The binder covers a patch of β-strands and adjoining loops on PaaI, a bacterial hydroxyphenylacetyl-CoA thioesterase. The strands expose several hydrophobic side chains among polar ones, while the loops offer backbone groups and positive charges.

Target sequence: MTPAEVFHRMYDNDPFSQWLGISLVSVGAGACTLKMQVRAEMLNGFGVAHGGITFSLADSAFAFACNSHGRHAVSIHCSVEHTAPVFENDVLTATATEDHLGNSVSNYAIRVTRHDGAVVALFRGVAFRKKNLWE

The starting design is a 94-residue minibinder that meets this surface with its first two helices.

Starting sequence: SPPPEQMTEEERQAYVKDLGEMLAFLLEEFEETKNPPRDFVDAAQIAYDVIVELLYRYSGGQVKEKSLKSIARAKKLLAEHEKIVTAREKAQGQ

The predicted pose of the binder on its target:
Amino acid sequence: MTPAEVFHRMYDNDPFSQWLGISLVSVGAGACTLKMQVRAEMLNGFGVAHGGITFSLADSAFAFACNSHGRHAVSIHCSVEHTAPVFENDVLTATATEDHLGNSVSNYAIRVTRHDGAVVALFRGVAFRKKNLWE
Amino acid sequence: SPPPEQMTEEERQAYVKDLGEMLAFLLEEFEETKNPPRDFVDAAQIAYDVIVELLYRYSGGQVKEKSLKSIARAKKLLAEHEKIVTAREKAQGQ
């Protein structure tokens, strides 16, 4: 399957990513760029986006990037650093890039940027690539 | 994954089998990799630590002999790969 075919197979069966309102900007081998807009229901009691919202967008970009090669890949480890506040109506872009592609293990870096260019999160993921193919 | 005591026996055995296969595949890549990049060694160490922890947890402390051998072998190869990468980094810093 092509990266785009894998993306659609995954996204169509992913009500959580759909609920986030994630839209695809681009997907390719080991790469994925997603957008979403922050909604009022995503805010915490202080009027800023819940950190889990930013994490979830990055995690989706990571999942689509690591599965884009056509083999099933599962998340082993993730870390995130929140580097700027996120507010209602902010448009976030998550950009996943591949640092290393192994036969079994792979690494990804995901930057989440706000519409004004600010980096709001830095996410890193380790995926384990299984032998199973997407069908 | 649910705690081992909340799984059916069939679910637990399938999960343990999957973990064993992942470990074997990781070990295979170690055997084949002669000049490991830093990113590979770091990712492989993380994957090894997670897989081994889950194998012990979901096997009830009774890890199969085949997996015990793979655990020991992979640990040795990880240490060897770390030494290679560390030595290369030291040489490049000079």
């Amino acid at each position: 399957m092509t990266p785009a075919e894998v993306f659609h197979r995954m996204y169509d069966n992913d009500p959580f990513s759909q609920w986030l309102g994630i839209s695809l900007v681009s997907v390719g081998a080991g790469a994925c760029t997603l957008k979403m807009q922050v909604r009022a229901e995503m805010l915490n009691g202080f009027g800023v986006a819940h950190g889990g919202i930013t994490f979830s967008l990055a995690d989706s970009a990571f999942a689509f990037a690591c599965n884009s090669h056509g083999r099933h890949a599962v998340s082993i480890h993730c870390s995130v650093e929140h580097t700027a506040p996120v507010f209602e109506n902010d448009v976030l872009t998550a950009t996943a890039t591949e640092d290393h592609l192994g036969n079994s293990v792979s690494n990804y870096a995901i930057r989440v940027t706000r519409h004004d260019g600010a980096v709001v999160a830095l996410f890193r993921g380790v995926a384990f690539r299984k032998k199973n193919l997407w069908e | 994954s649910p705690p081992p005591e909340q799984m059916t026996e069939e679910e637990r055995q399938a999960y343990v089998k999957d973990l064993g296969e992942m470990l074997a595949f990781l070990l295979e890549e170690f055997e084949e990799t002669k000049n490991p990049p830093r990113d590979f060694v770091d990712a492989a160490q993380i994957a090894y630590d997670v897989i081994v922890e889950l194998l012990y947890r979901y096997s009830g402390g009774q890890v199969k002999e085949k997996s015990l051998k793979s655990i020991a072998r992979a640990k040795k190869l990880l240490a060897e790969h770390e030494k290679i990468v560390t030595a290369r980094e030291k040489a490049q810093g000079q």

All structures and outcomes here are predictions from models, and none has been checked by experiment.

Problem: What's the verdict on A44I with V50M, both in the binder's second helix?

Solution: Unfavourable, with much weaker predicted binding. I44 presses on target V105, which alanine only grazed, and M50 keeps valine's contact with target I76. Binder D39 and I51 lose their contacts, so the added bulk may unseat the helix. The start remains the running best.

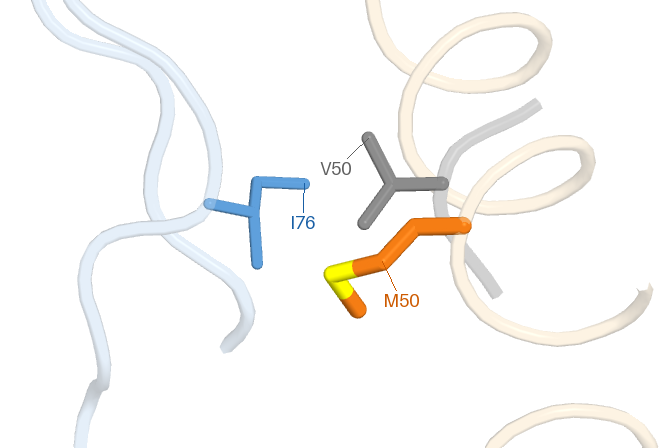
V50M beside target I76, with the old side chain gray, the new one orange and target residues blue. Here and below, any dashes link polar atoms that lie close in one sampled model; the description keeps to bonds found in a majority of the models.

Problem: Do F40H and I46F, in the second helix, leave binding better or worse than in the running best?

Solution: Neither; predicted binding looks about equal. H40 still lies against target H100 and V105, adding a hydrogen bond to H100, while F46 meets target H77 as isoleucine did. Neither swap is kept.

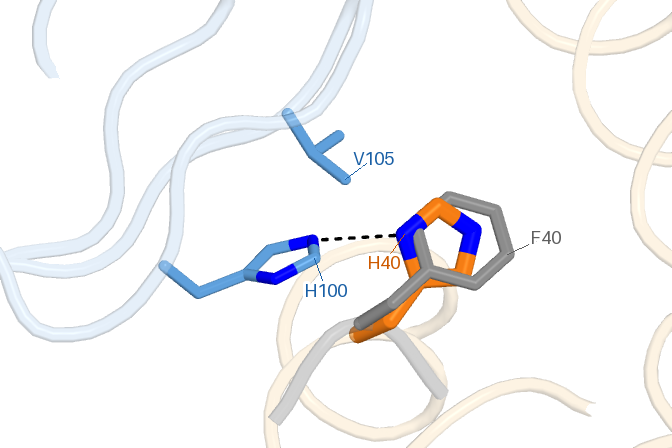
F40H with target H100 and V105.

Problem: Would the L26K, I51F mutant be a stronger or a weaker candidate?

Solution: Far weaker, the prediction suggests, with no reliable bound arrangement. Binder L26 and I51 originally reach target F128 from different helices. A charge beside that ring, or crowding by another ring, could spoil the hydrophobic fit.

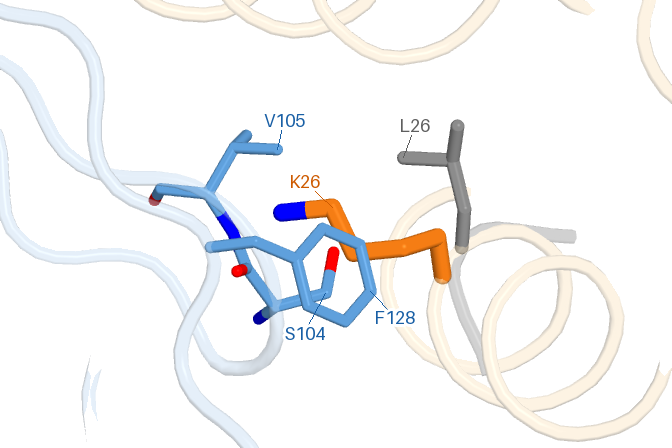
L26K, overlaid on the earlier design's pose, with target S104, V105 and F128.

Problem: What's the verdict on F40Q with A43L, in the second helix?

Solution: Unfavourable: computed binding falls sharply. L43 reaches beyond target V105 to H100, N107 and V126, while Q40 keeps target H100 but loses V105. Leucine may be too bulky, or the ring at binder position 40 may be missed.

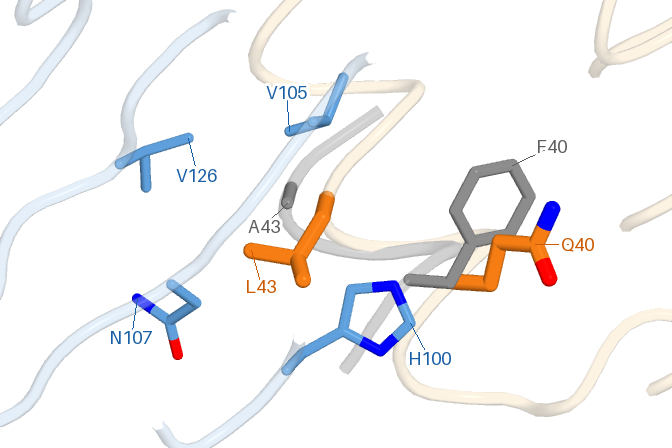
A43L and F40Q with target H100, V105, N107 and V126.

Problem: Do D39I and A43T make for better or worse binding than the running best?

Solution: Better, as modelled. I39 keeps aspartate's contact with target H100 and adds N107. Where alanine met only target V105, T43 also touches S106, N107 and V126, hydrogen-bonding to N107. Threonine's methyl and hydroxyl plausibly suit these partly polar strands, though the credit belongs to the pair. This mutant becomes the running best.

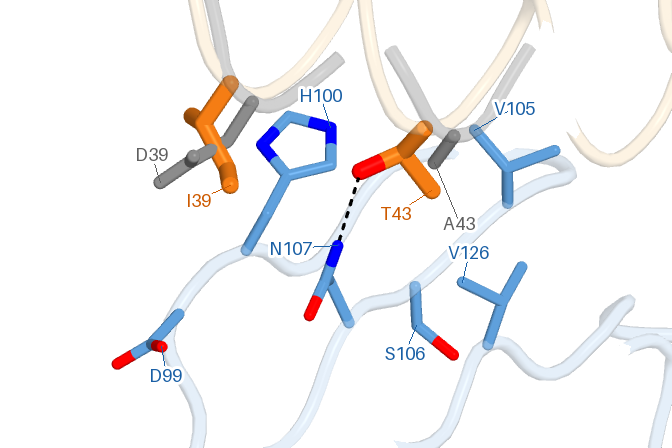
A43T and D39I with target D99, H100, V105, S106, N107 and V126.

Problem: Would F25D with A44M give a stronger or a weaker candidate?

Solution: Weaker, by prediction. In the first helix, F25 spreads across target R71, N103, S104, F128 and K131; aspartate offers only a salt bridge to K131. M44 leans on target V105, while binder F40 and T43 lose some packing. Either swap could be responsible.

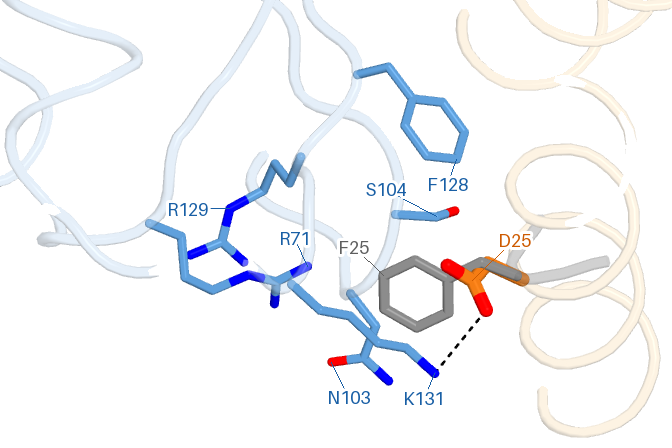
F25D with target R71, N103, S104, F128, R129 and K131.

Problem: What's the verdict on E29I with V50N?

Solution: Very unfavourable for predicted binding, and no dependable placement emerges. Isoleucine cannot make the hydrogen bonds that tie E29, in the first helix, to the target loop at N103 and S104. Asparagine also puts a polar group where valine met target I76.

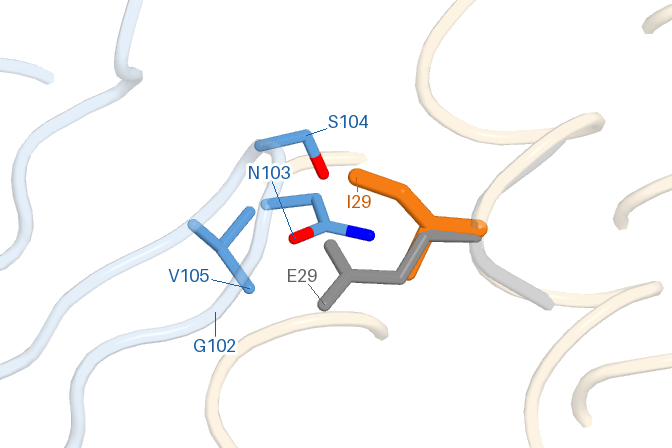
E29I, overlaid on the earlier design's pose, with target G102, N103, S104 and V105.

Problem: Does E29D alone leave binding better or worse than in the running best?

Solution: Worse, in the model. Aspartate keeps the charge and the hydrogen bonds to target S104, but loses the bond to N103's backbone and the packing against G102 and N103. Glutamate's extra reach appears to matter.

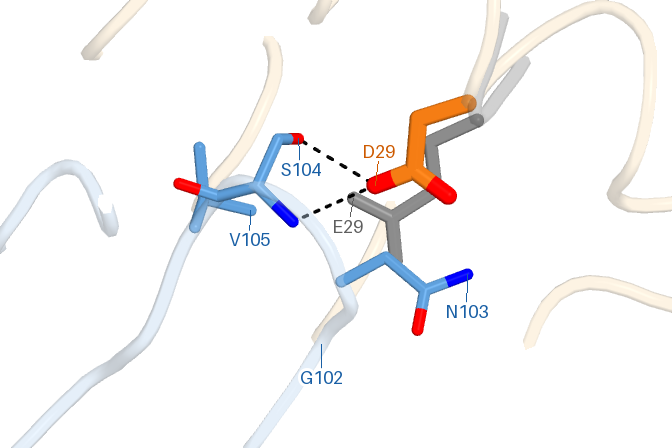
E29D with target G102, N103, S104 and V105.

Problem: Would the E29N, A47M mutant be a stronger or a weaker candidate?

Solution: Much weaker, as computed, without a trustworthy complex to inspect. Asparagine is shorter than glutamate and uncharged, while methionine replaces a second-helix alanine that skims target I76 and V105. Lost loop bonds and crowding are both possible causes.

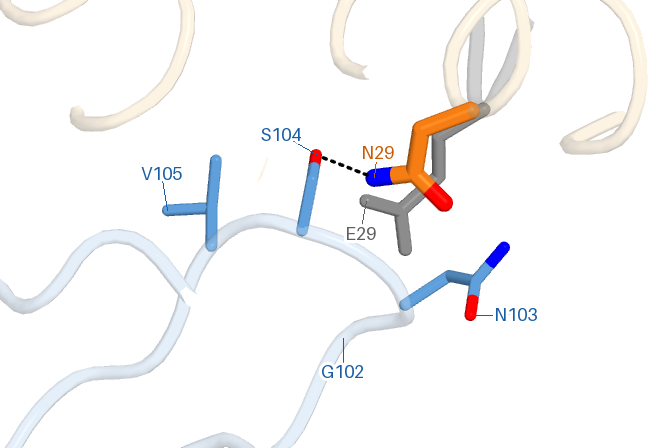
E29N with target G102, N103, S104 and V105.

Problem: What's the verdict on F25L?

Solution: Neutral. Predicted binding is essentially unchanged. Leucine gives up target R71 and N103 but still covers S104, F128 and K131, suggesting that a hydrophobic side chain can serve here without being aromatic. The running best keeps F25.

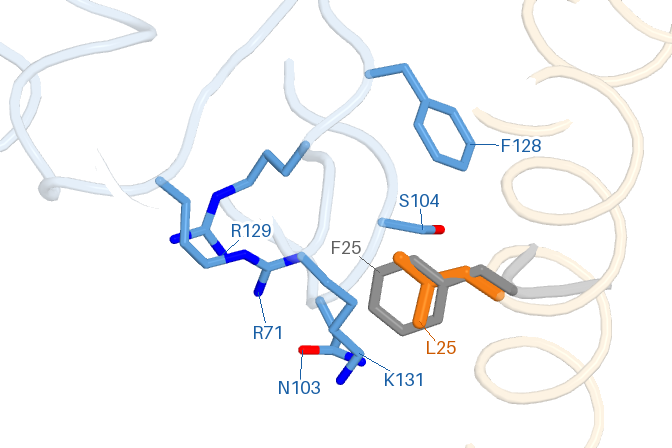
F25L with target R71, N103, S104, F128, R129 and K131.

Problem: With F30I and A44S, does the binder fare better or worse than the running best?

Solution: Better, by prediction, and both swaps carry forward. Position 30, in the first helix, has no consistent target contact before or after, and S44 grazes target V105 as alanine did. Binder E29 gains a hydrogen bond to that valine's backbone, perhaps through a subtle shift; the swapped residues' own contacts don't explain the gain.

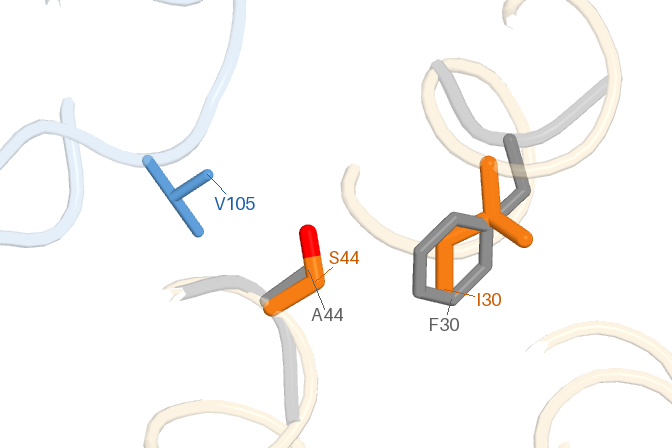
A44S and F30I with target V105.

Problem: Would L54R, in the second helix, make a stronger or a weaker candidate?

Solution: Stronger, it seems from the model, and it becomes the running best. Leucine had no lasting contact with the target, and arginine merely brushes target I76, so the contacts leave this improvement unexplained.

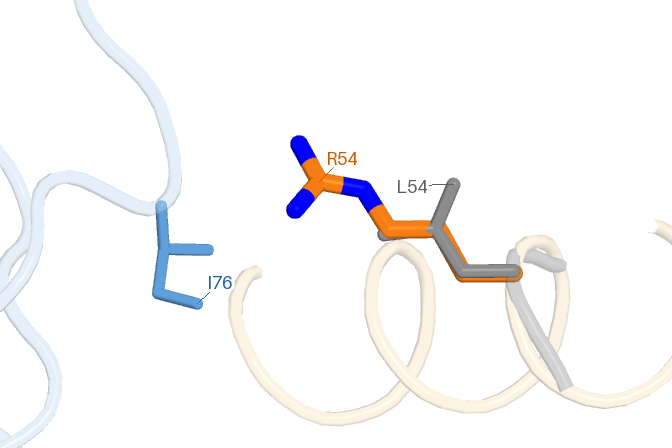
L54R with target I76.

Problem: What's the verdict on S44A with V50A?

Solution: Neutral, with about the same expected binding. Position 44 still skims target V105. A50 largely withdraws from target I76, whose backbone gains a possibly compensating hydrogen bond from binder R54, and binder L26 leaves target F128. The running best stands.

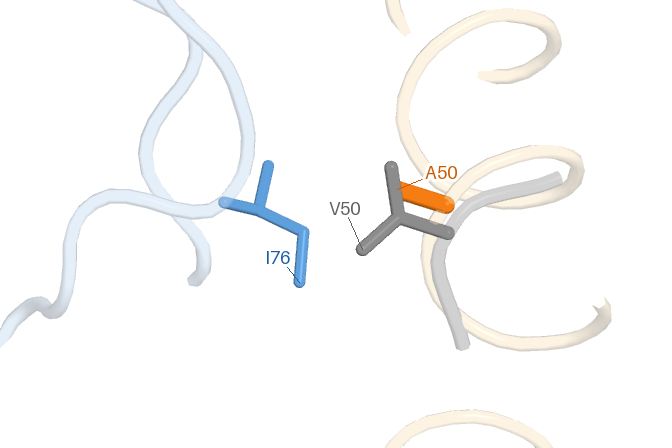
V50A with target I76.

Problem: Do M22E and F25W, in the first helix, leave binding better or worse than in the running best?

Solution: Worse, as predicted. E22 still touches target F128 and trades methionine's packing against K130 for a salt bridge, but binder D18 loses its own bridge to that lysine. W25 drops target R71, binder L26 leaves target F128, and binder E29 loses its bond to target V105. The new bridge apparently just replaces an old one.

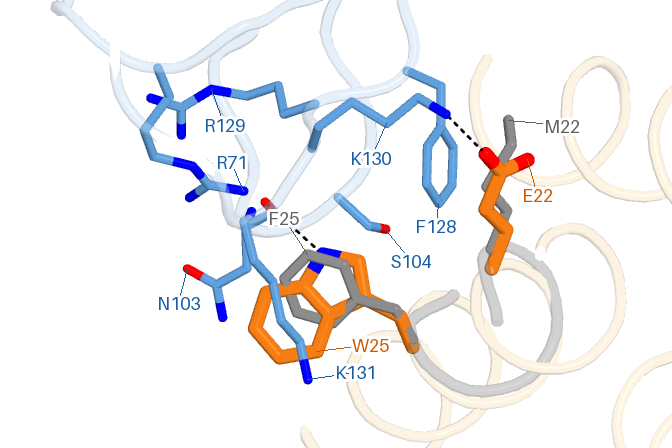
F25W and M22E with target R71, N103, S104, F128, R129, K130 and K131.

Problem: Would the E29H mutant be a stronger or a weaker candidate?

Solution: Far weaker, in the prediction. Histidine preserves the packing against target G102 and N103 and the bonds to S104, yet loses the backbone bonds to N103 and V105. Binder M22 also parts from target K130. A ring seems unable to match a carboxylate's hold on this loop.

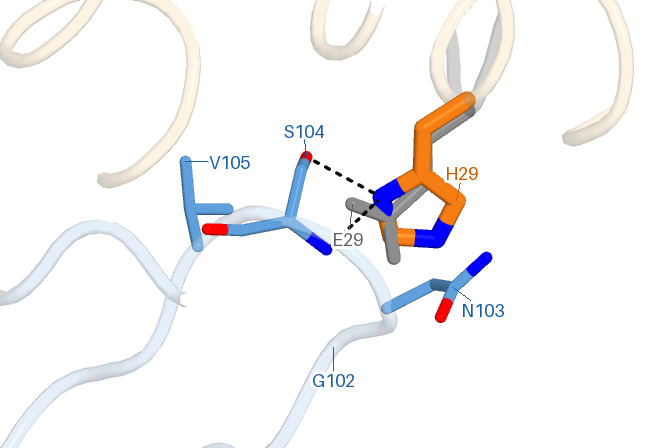
E29H with target G102, N103, S104 and V105.

Problem: What's the verdict on M22A with S44Y?

Solution: Unfavourable, with weaker modelled binding. Unlike serine, Y44 rests against target H100 and V105 and hydrogen-bonds to H100. However, A22 keeps only target F128, binder D18 loses its salt bridge, binder L26 shifts from target F128 to V105, and binder E29 loses a backbone bond. These losses may outweigh tyrosine's gains.

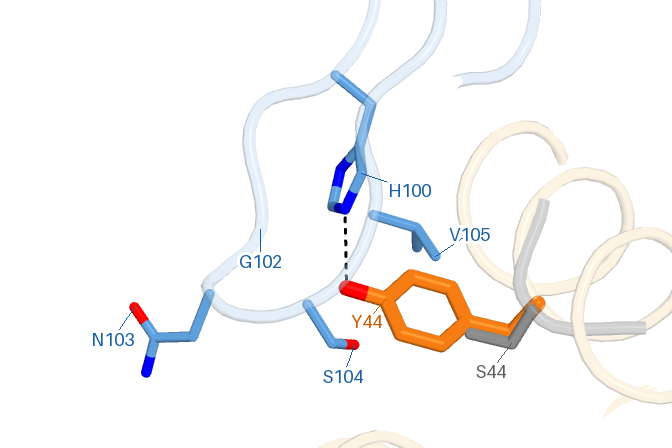
S44Y with target H100, G102, N103, S104 and V105.

Problem: Is binding better or worse than in the running best after E29S and V50L?

Solution: Much worse, as computed. Serine bonds to the side chain of target S104 but forfeits all of glutamate's backbone bonds, probably for lack of reach. L50 meets target H77 instead of I76, which may also contribute.

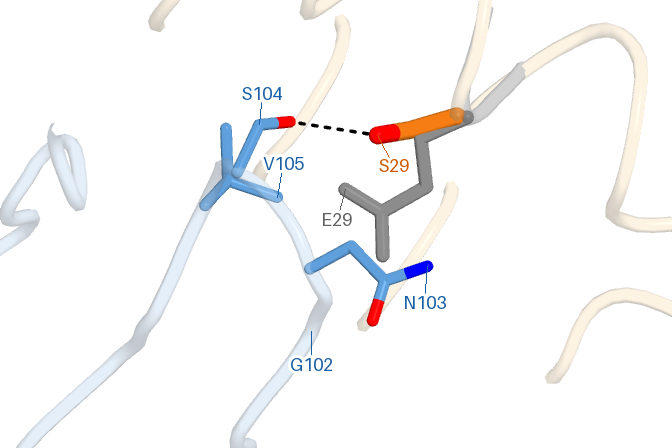
E29S with target G102, N103, S104 and V105.

Problem: Would E29L alone give a stronger or a weaker candidate?

Solution: Far weaker, the model suggests, with no convincing bound position. Leucine's side chain cannot form hydrogen bonds, so it presumably leaves the target backbone from N103 to V105 without the partner that glutamate supplied.

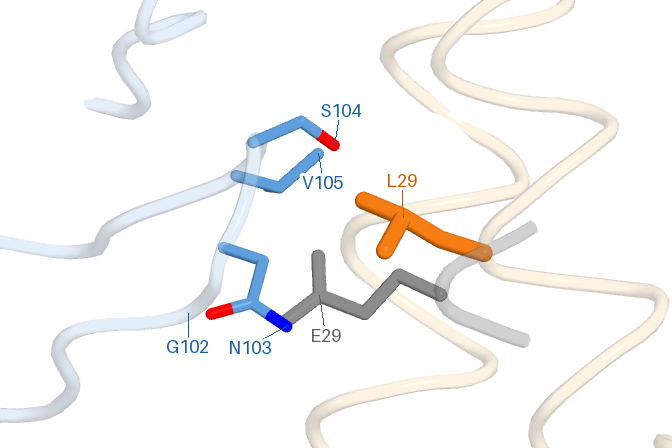
E29L with target G102, N103, S104 and V105.

The best design overall is the mutant that adds L54R to D39I, A43T, F30I and A44S. It is predicted to bind far better than the start, through a confidently modelled interface.

Final sequence: SPPPEQMTEEERQAYVKDLGEMLAFLLEEIEETKNPPRIFVDTSQIAYDVIVERLYRYSGGQVKEKSLKSIARAKKLLAEHEKIVTAREKAQGQ

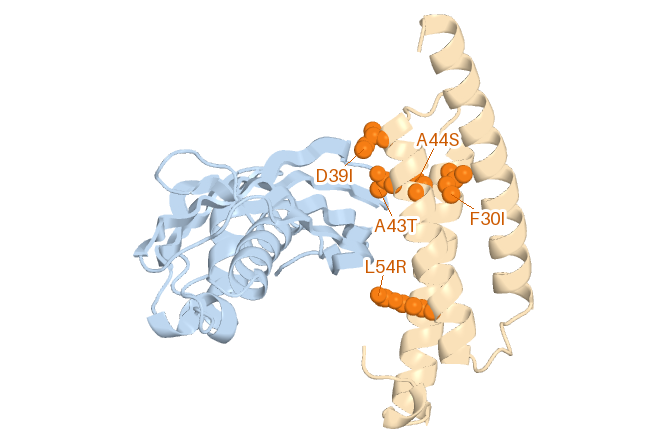
The whole final complex, with the target pale blue, the binder pale orange and side chains that differ from the start as orange spheres.

What, then, does this target want? On the binder's first helix, the predictions favour glutamate at 29, bonded to the target backbone from N103 to V105; every mutant replacing it fares worse. They also favour phenylalanine or leucine at 25, joining binder M22, L26 and second-helix I51 in a hydrophobic cluster around target F128, with binder D18 pairing with target K130.

Along the second helix, they favour I39 together with T43 against the target strands, a ring at 40, a hydrophobic residue at 46 and compact side chains at 44, 47 and 50. R54, and I30 paired with S44, help for less evident reasons. The things to avoid are charges within the hydrophobic cluster and extra bulk at the compact positions, though both warnings rest on paired swaps.